# Fitting a nanobody to the protein component of ribonuclease P

A phenylalanine sits on a helix of the ribonuclease P protein component from Polyangiaceae, with a proline beside it and arginines nearby. This oily patch in positively charged surroundings is the site for a 113-residue nanobody.

Target sequence: MGRLSRAQRIRKRPDFIRIQEGGIRVTSRHFLLLLAPSSDRNLPPRLGVVASRKVGGAVERNRSKRLVREVFRQSGAVFPAGIDVVVIVRPGAHLLSCAQMEAELQGVAPFIRRRAQEVLRRAHPSS

Starting nanobody: QVQLQESGGGLVQAGGSLRLSCAASGNISSTDGNGWYRQAPGKEREFVAAIFSDGGTEYADSVKGRFTISRDNAKNTVYLQMNSLKPEDTAVYYCASGPLEYWGQGTQVTVSS

Predicted starting complex, target first:
Amino acid sequence: MGRLSRAQRIRKRPDFIRIQEGGIRVTSRHFLLLLAPSSDRNLPPRLGVVASRKVGGAVERNRSKRLVREVFRQSGAVFPAGIDVVVIVRPGAHLLSCAQMEAELQGVAPFIRRRAQEVLRRAHPSS
Amino acid sequence: QVQLQESGGGLVQAGGSLRLSCAASGNISSTDGNGWYRQAPGKEREFVAAIFSDGGTEYADSVKGRFTISRDNAKNTVYLQMNSLKPEDTAVYYCASGPLEYWGQGTQVTVSS
Repeated sequence: MGRLSRAQRIRKRPDFIRIQEGGIRVTSRHFLLLLAPSSDRNLPPRLGVVASRKVGGAVERNRSKRLVREVFRQSGAVFPAGIDVVVIVRPGAHLLSCAQMEAELQGVAPFIRRRAQEVLRRAHPSS
Repeated sequence: QVQLQESGGGLVQAGGSLRLSCAASGNISSTDGNGWYRQAPGKEREFVAAIFSDGGTEYADSVKGRFTISRDNAKNTVYLQMNSLKPEDTAVYYCASGPLEYWGQGTQVTVSS
């Protein structure tokens, strides 16, 4: 079925570094989310996914990344426009079903929304 | 780092009330916020209520107007006041902090008709 478009992906290393070093944190059991402003507040949210060797081997890491991208694609309203998100996958994520992963993301959605508003307010302090 | 323990669950008739407590061993005010979640048999865990570090609150639509989350920083405790309980509120209720990094063991709430 559909895949994340190239416009929806964070692809460049400097963007990953910026977001990981300066992003505002939201944490769940299997994910660490880092939220930062994108270059244009009207652009749809973008996703980058990081899975370290702590998650497992290449198969486990790639599976985790694929699941996160699928859930992100399906969960459009959780992240507002103007936000770049890096998701750092934590151990065990590859064992989740798509439904379990979506449930975990929806579980932190109130915190994501509040932190995203904070990010946008800091990036655009004048009305 | 943070240990959480829920209490106050039990059996109650529909229309009744319960107050859940979540005692923390770590400094609860140093996290991004606290939440209550619930899991009914055969279902995924779902969000119930959140209280943020700045004191703001948010609720699932299914509980708005009936449930109230609060926090007492001096007692290092988060509360969930549940009024006008319905059988569909039957679940194990979990306290979370950080917001989902630390979890309690859960407390059973059973609402009979």

All structures and outcomes here come from comparing computer predictions, and none is measured. Residues are numbered sequentially along each chain, with no antibody numbering scheme. Each trial changes the baseline, the best design so far.

## 1. L100I

Q: Is the L100I variant predicted to bind less or more tightly than the starting design?

A: More tightly. In the binder's CDR3, Leu100 rests against target Ser28, Gly107 and Val108. Isoleucine keeps these contacts and adds target Glu104, while binder Pro99 gains target Val26. Branching closer to the backbone probably fits this surface better. Ile100 joins the baseline.

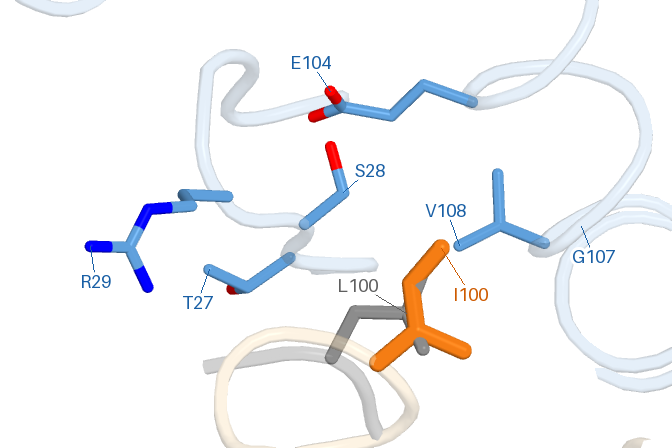
L100I beside target Ser28, Glu104, Gly107 and Val108, with the old side chain gray, the new one orange and target residues blue. Only one of the repeated predictions is pictured each time, with dashes for its possible hydrogen bonds; the text goes by what most predictions agree on, which may be fewer bonds.

## 2. I51Q

Q: Does I51Q compromise predicted binding relative to the baseline?

A: Yes, severely. Old and new side chains at this CDR2 position only graze target Phe111, so the contacts don't explain the loss. Isoleucine may support the nanobody's own fold in a way polar glutamine cannot.

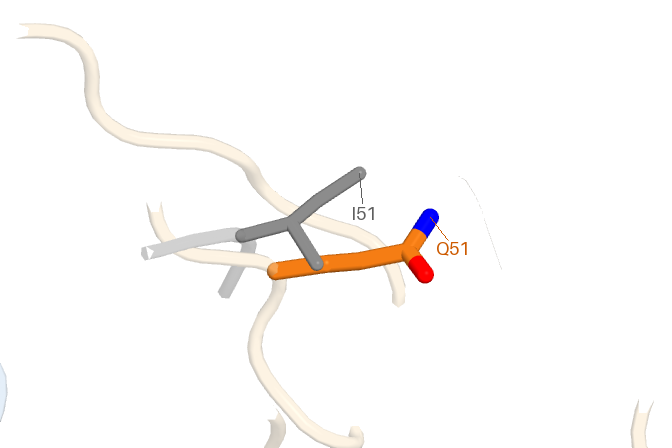
I51Q, with no target residue close enough to draw.

## 3. T31D and P99G

Q: Do T31D and P99G reduce affinity for the target?

A: Yes, predicted affinity falls. In CDR1, Thr31 has no stable contact, and aspartate only brushes target Arg115. In CDR3, glycine gives up proline's packing against target Val26, Thr27 and Phe111. Binder Asp32 gains a hydrogen bond to the target's Thr27 backbone, but binder Ile100 loses target Gly107. Either change could be responsible.

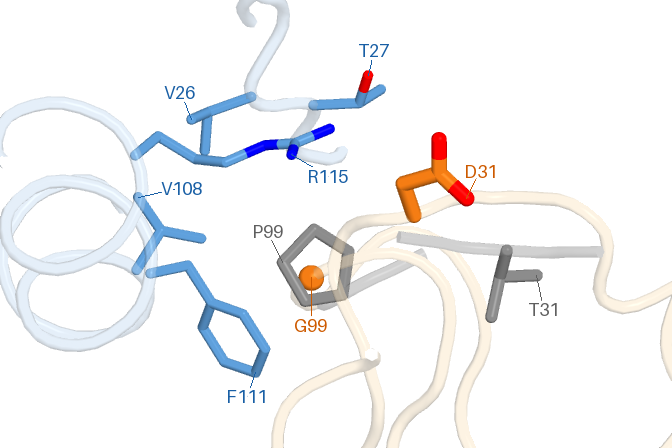
T31D and P99G with target Val26, Thr27, Phe111 and Arg115.

## 4. P99G

Q: How does P99G alone compare with the baseline?

A: It is predicted to underperform. Glycine merely skims target Thr27, Val108 and Phe111. Losing the proline ring likely costs both packing and loop stiffness, which could also account for the previous trial. The baseline still carries only L100I.

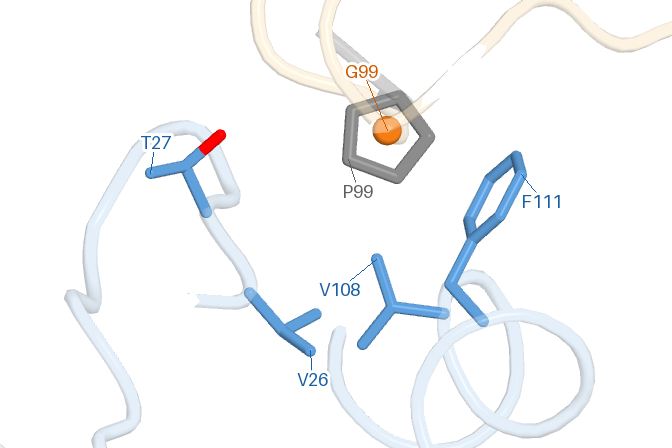
P99G with target Val26, Thr27, Val108 and Phe111.

## 5. F52L

Q: Should we expect the F52L variant to bind less or more tightly?

A: Far less tightly, by prediction. Phe52 in CDR2 lies against target Pro110, Phe111 and Arg114. Leucine trades Pro110 for Arg115, and binder Glu58 loses its salt bridge to target Arg113. A flat aromatic ring stacks well with proline, phenylalanine and arginine, so hydrophobicity alone seems insufficient.

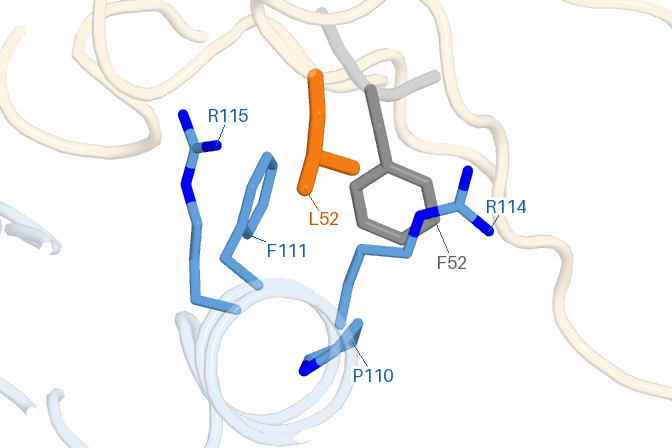
F52L with target Pro110, Phe111, Arg114 and Arg115.

## 6. A50I and E101N

Q: Do A50I and E101N compromise modelled binding?

A: Yes, badly. In the baseline, CDR2's Ala50 touches target Phe111, while CDR3's Glu101 lies along target Thr27 and Ser28 and pairs with Arg90. The variant cannot be placed reliably. Isoleucine may crowd Phe111, and neutral asparagine cannot form a salt bridge, but their effects are not separated.

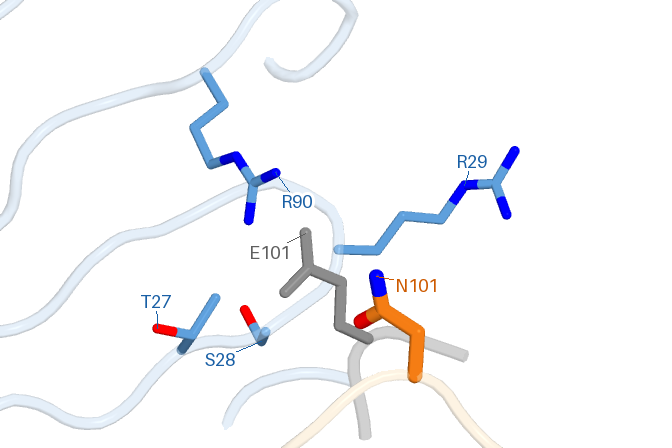
E101N with target Thr27, Ser28, Arg29 and Arg90.

## 7. G35L and F52L

Q: Do G35L and F52L lower affinity?

A: Yes, predicted affinity drops sharply, and no dependable binding arrangement emerges. Gly35 in CDR1 lightly touches target Phe111, where leucine might not fit. However, removing the binder's Phe52 ring is already very costly alone, so the role of G35L is unclear.

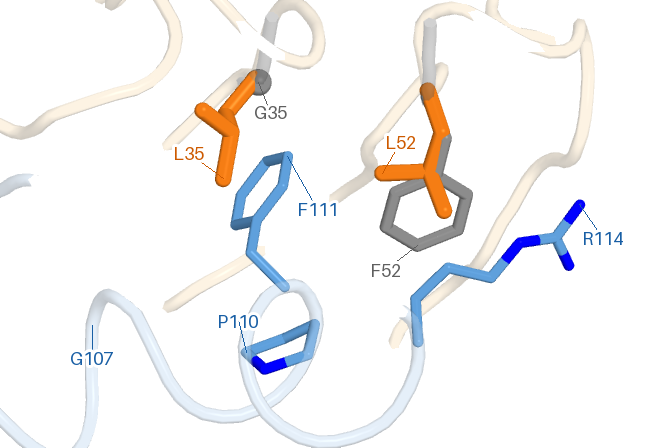
G35L and F52L laid onto the earlier design's pose, with target Gly107, Pro110, Phe111 and Arg114.

## 8. D54Q

Q: How does D54Q fare against the baseline?

A: It is predicted to fall far short. Asp54 in CDR2 forms a salt bridge with target Arg114. With glutamine, the binder's position becomes uncertain. An amide can make hydrogen bonds, but it lacks the negative charge that probably anchors this loop.

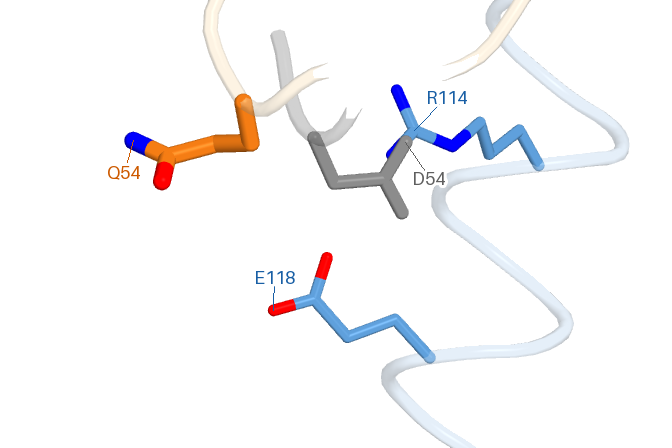
D54Q with target Arg114 and Glu118.

## 9. D32E and P99G

Q: With D32E and P99G, is predicted binding weaker or stronger?

A: Stronger. Asp32 in CDR1 pairs with target Arg115. The longer glutamate instead lies along the target strand at Arg25, Val26 and Thr27, hydrogen bonding to Thr27's backbone and side chain. Gly99 again sheds proline's packing, but binder Ile100 now makes a backbone-to-backbone hydrogen bond with target Thr27.

Since P99G alone hurts, Glu32 appears to make the difference, perhaps using space the proline vacates. D32E is untested alone, so it may need the glycine. Both changes join the baseline.

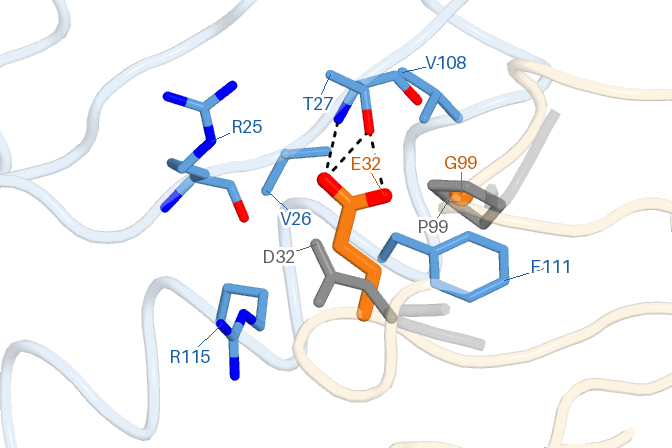
D32E and P99G with target Arg25, Val26, Thr27, Phe111 and Arg115.

## 10. N34G and F52V

Q: Do N34G and F52V compromise binding?

A: Yes, the predicted loss is large, leaving no trustworthy placement. Asn34 in CDR1 only brushes target Phe111, whereas binder Phe52 covers target Pro110, Phe111 and Arg114. Valine is probably too small to replace the ring, though glycine could also loosen CDR1.

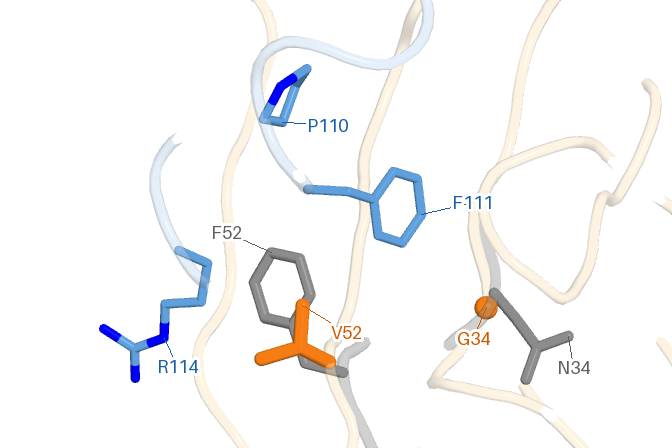
N34G and F52V with target Pro110, Phe111 and Arg114.

## 11. I100F and E101R

Q: Do I100F and E101R reduce affinity?

A: Yes, computed affinity falls steeply, and the new contacts are uncertain. Phenylalanine may be too bulky for Ile100's place against target Ser28, Gly107 and Val108. Arginine puts a positive charge where Glu101 pairs with target Arg90. Either could dislodge CDR3.

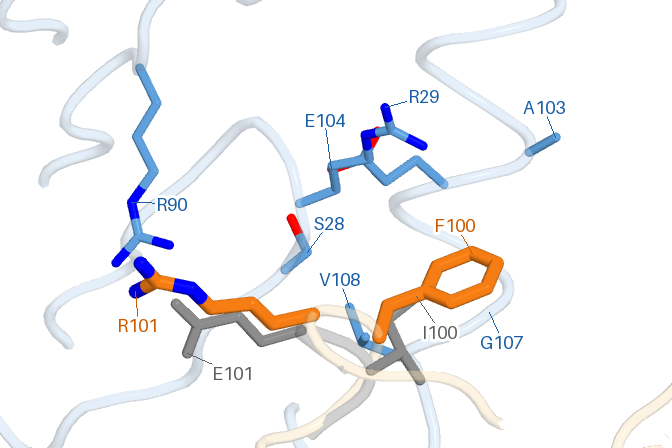
I100F and E101R with target Ser28, Arg90, Gly107 and Val108.

## 12. E32T and F52D

Q: How do E32T and F52D affect the binder?

A: It is predicted to do far worse. Asp52 forms salt bridges with target Arg114 and Arg115 but gives up Pro110 and Phe111. Thr32 keeps the bond to the target's Thr27 backbone and reaches Phe111 and Arg115, yet loses Arg25 and the Thr27 side-chain bond.

Elsewhere, bonds from binder Thr31, Glu58 and Ile100 to target Arg115, Arg113 and Thr27, respectively, disappear. New charge pairs apparently cannot repay these losses.

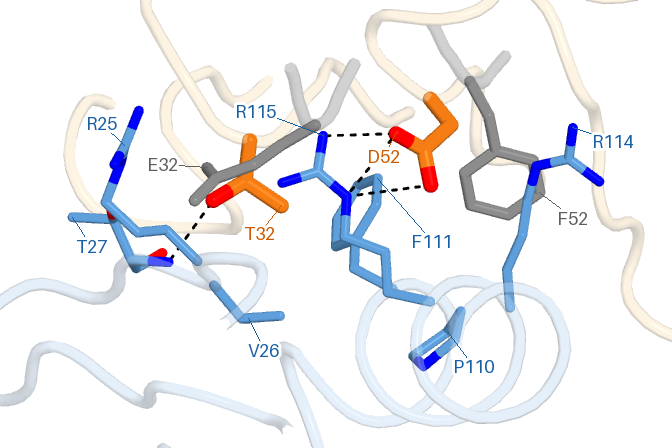
E32T and F52D with target Thr27, Pro110, Phe111, Arg114 and Arg115.

## 13. E58V

Q: Is the E58V variant predicted to bind less or more tightly?

A: Much less tightly. Glu58 in CDR2 forms a salt bridge with target Arg113, while valine finds no lasting contact. Binder Glu32 also slips off target Arg25. A short, uncharged side chain likely leaves this part of the interface untethered.

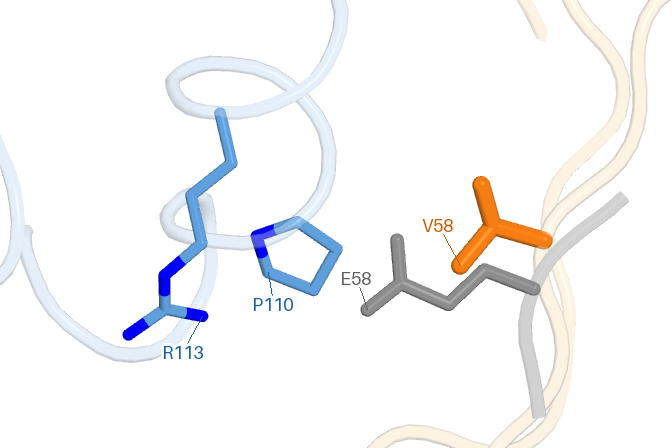
E58V with target Pro110 and Arg113.

## 14. E32D and E101A

Q: Do E32D and E101A compromise predicted binding?

A: Yes, heavily, and the variant has no reliable placement. Restoring Asp32 alongside Gly99 recreates the design from trial 4, probably shortening the reach to target Thr27. Alanine additionally removes the acid that pairs with target Arg90. Both may contribute.

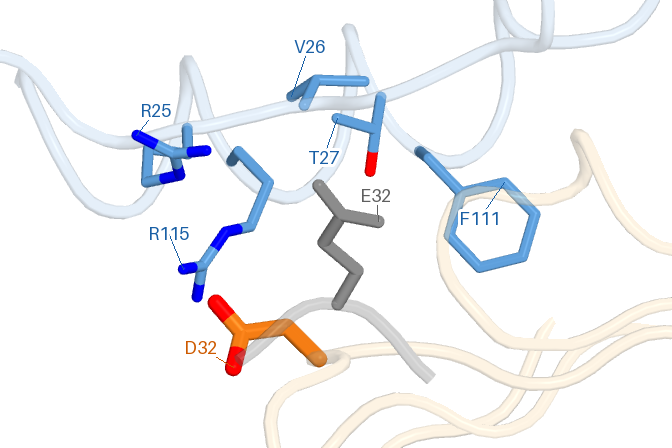
E32D laid onto the earlier design's pose, with target Arg25, Val26, Thr27 and Arg115.

## 15. T31L and G33N

Q: Do T31L and G33N lower affinity?

A: Yes, expected affinity drops greatly. Leu31 loses threonine's backbone hydrogen bond to target Arg115. Asn33 presses against target Phe111, which glycine only grazes. Between them, Glu32 loses target Arg25, Val26 and its bond to the Thr27 backbone, suggesting that the pair distorts CDR1.

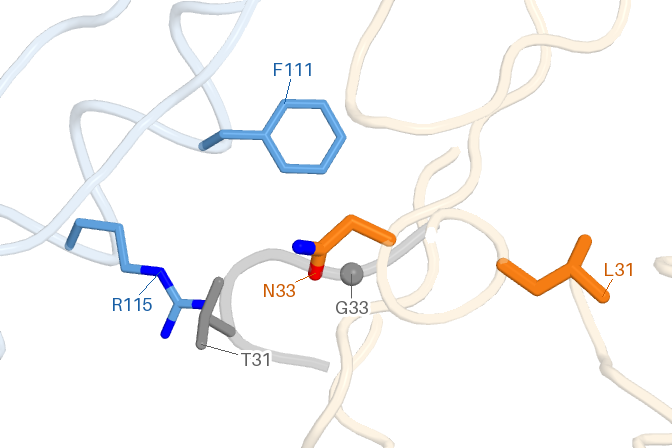
T31L and G33N with target Phe111 and Arg115.

## 16. D54E

Q: How does D54E compare with the baseline?

A: It is predicted to roughly match it. Glutamate keeps the salt bridge to target Arg114. Meanwhile, target Arg115 gains contact with binder Glu32 and loses its bond to binder Thr31. Taken with D54Q, this suggests that charge matters more than length here. The baseline keeps Asp54.

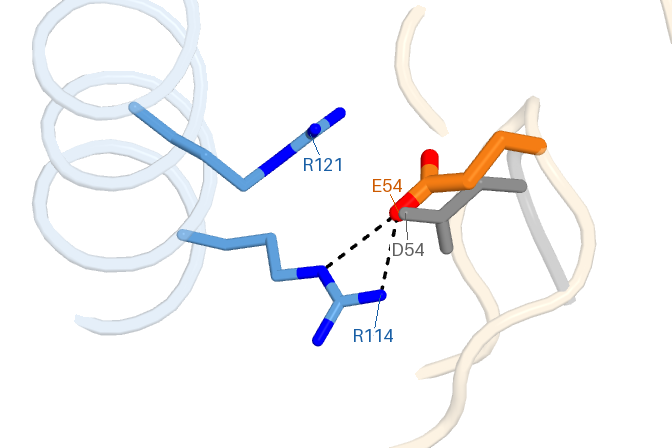
D54E with target Arg114 and Arg121.

## What this target wants

The best design comes from trial 9 and carries D32E, P99G and L100I. It is predicted to be far better than the start, with moderate confidence in its interface.

Final nanobody: QVQLQESGGGLVQAGGSLRLSCAASGNISSTEGNGWYRQAPGKEREFVAAIFSDGGTEYADSVKGRFTISRDNAKNTVYLQMNSLKPEDTAVYYCASGGIEYWGQGTQVTVSS

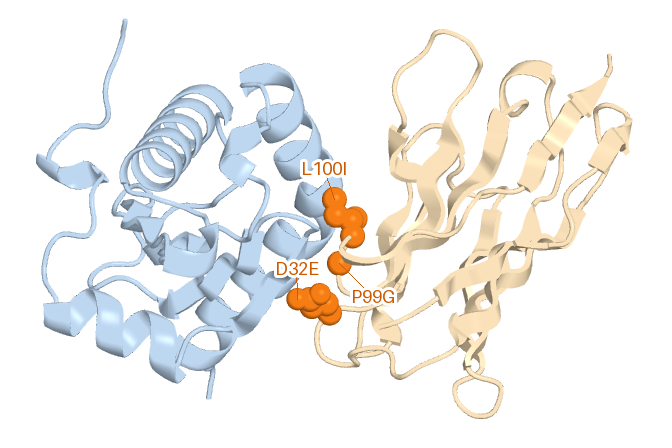
The final complex, with the target pale blue, the binder pale orange and side chains that differ from the start as orange spheres.

The predictions favor a hydrophobic centre edged with acids. Binder position 52 does best with an aromatic ring over target Pro110, Phe111 and Arg114, and position 100 with isoleucine against target Ser28, Gly107 and Val108. Small Ala50 meets target Phe111. Framework Tyr37 and Phe47, never varied, contact target Gly107 and Pro110.

Around this centre, the predictions favor Asp or Glu at 54 for target Arg114, Glu58 for Arg113 and probably Glu101 for Arg90, although position 101 is never changed alone. Binder Glu32, together with Gly99, fastens the loops to the target strand at Thr27.

They disfavor neutralizing those acids, removing the Phe52 ring, putting glutamine at 51, or using Gly99 with the shorter Asp32. Extra bulk near target Phe111 also looks risky, though that evidence comes only from paired changes.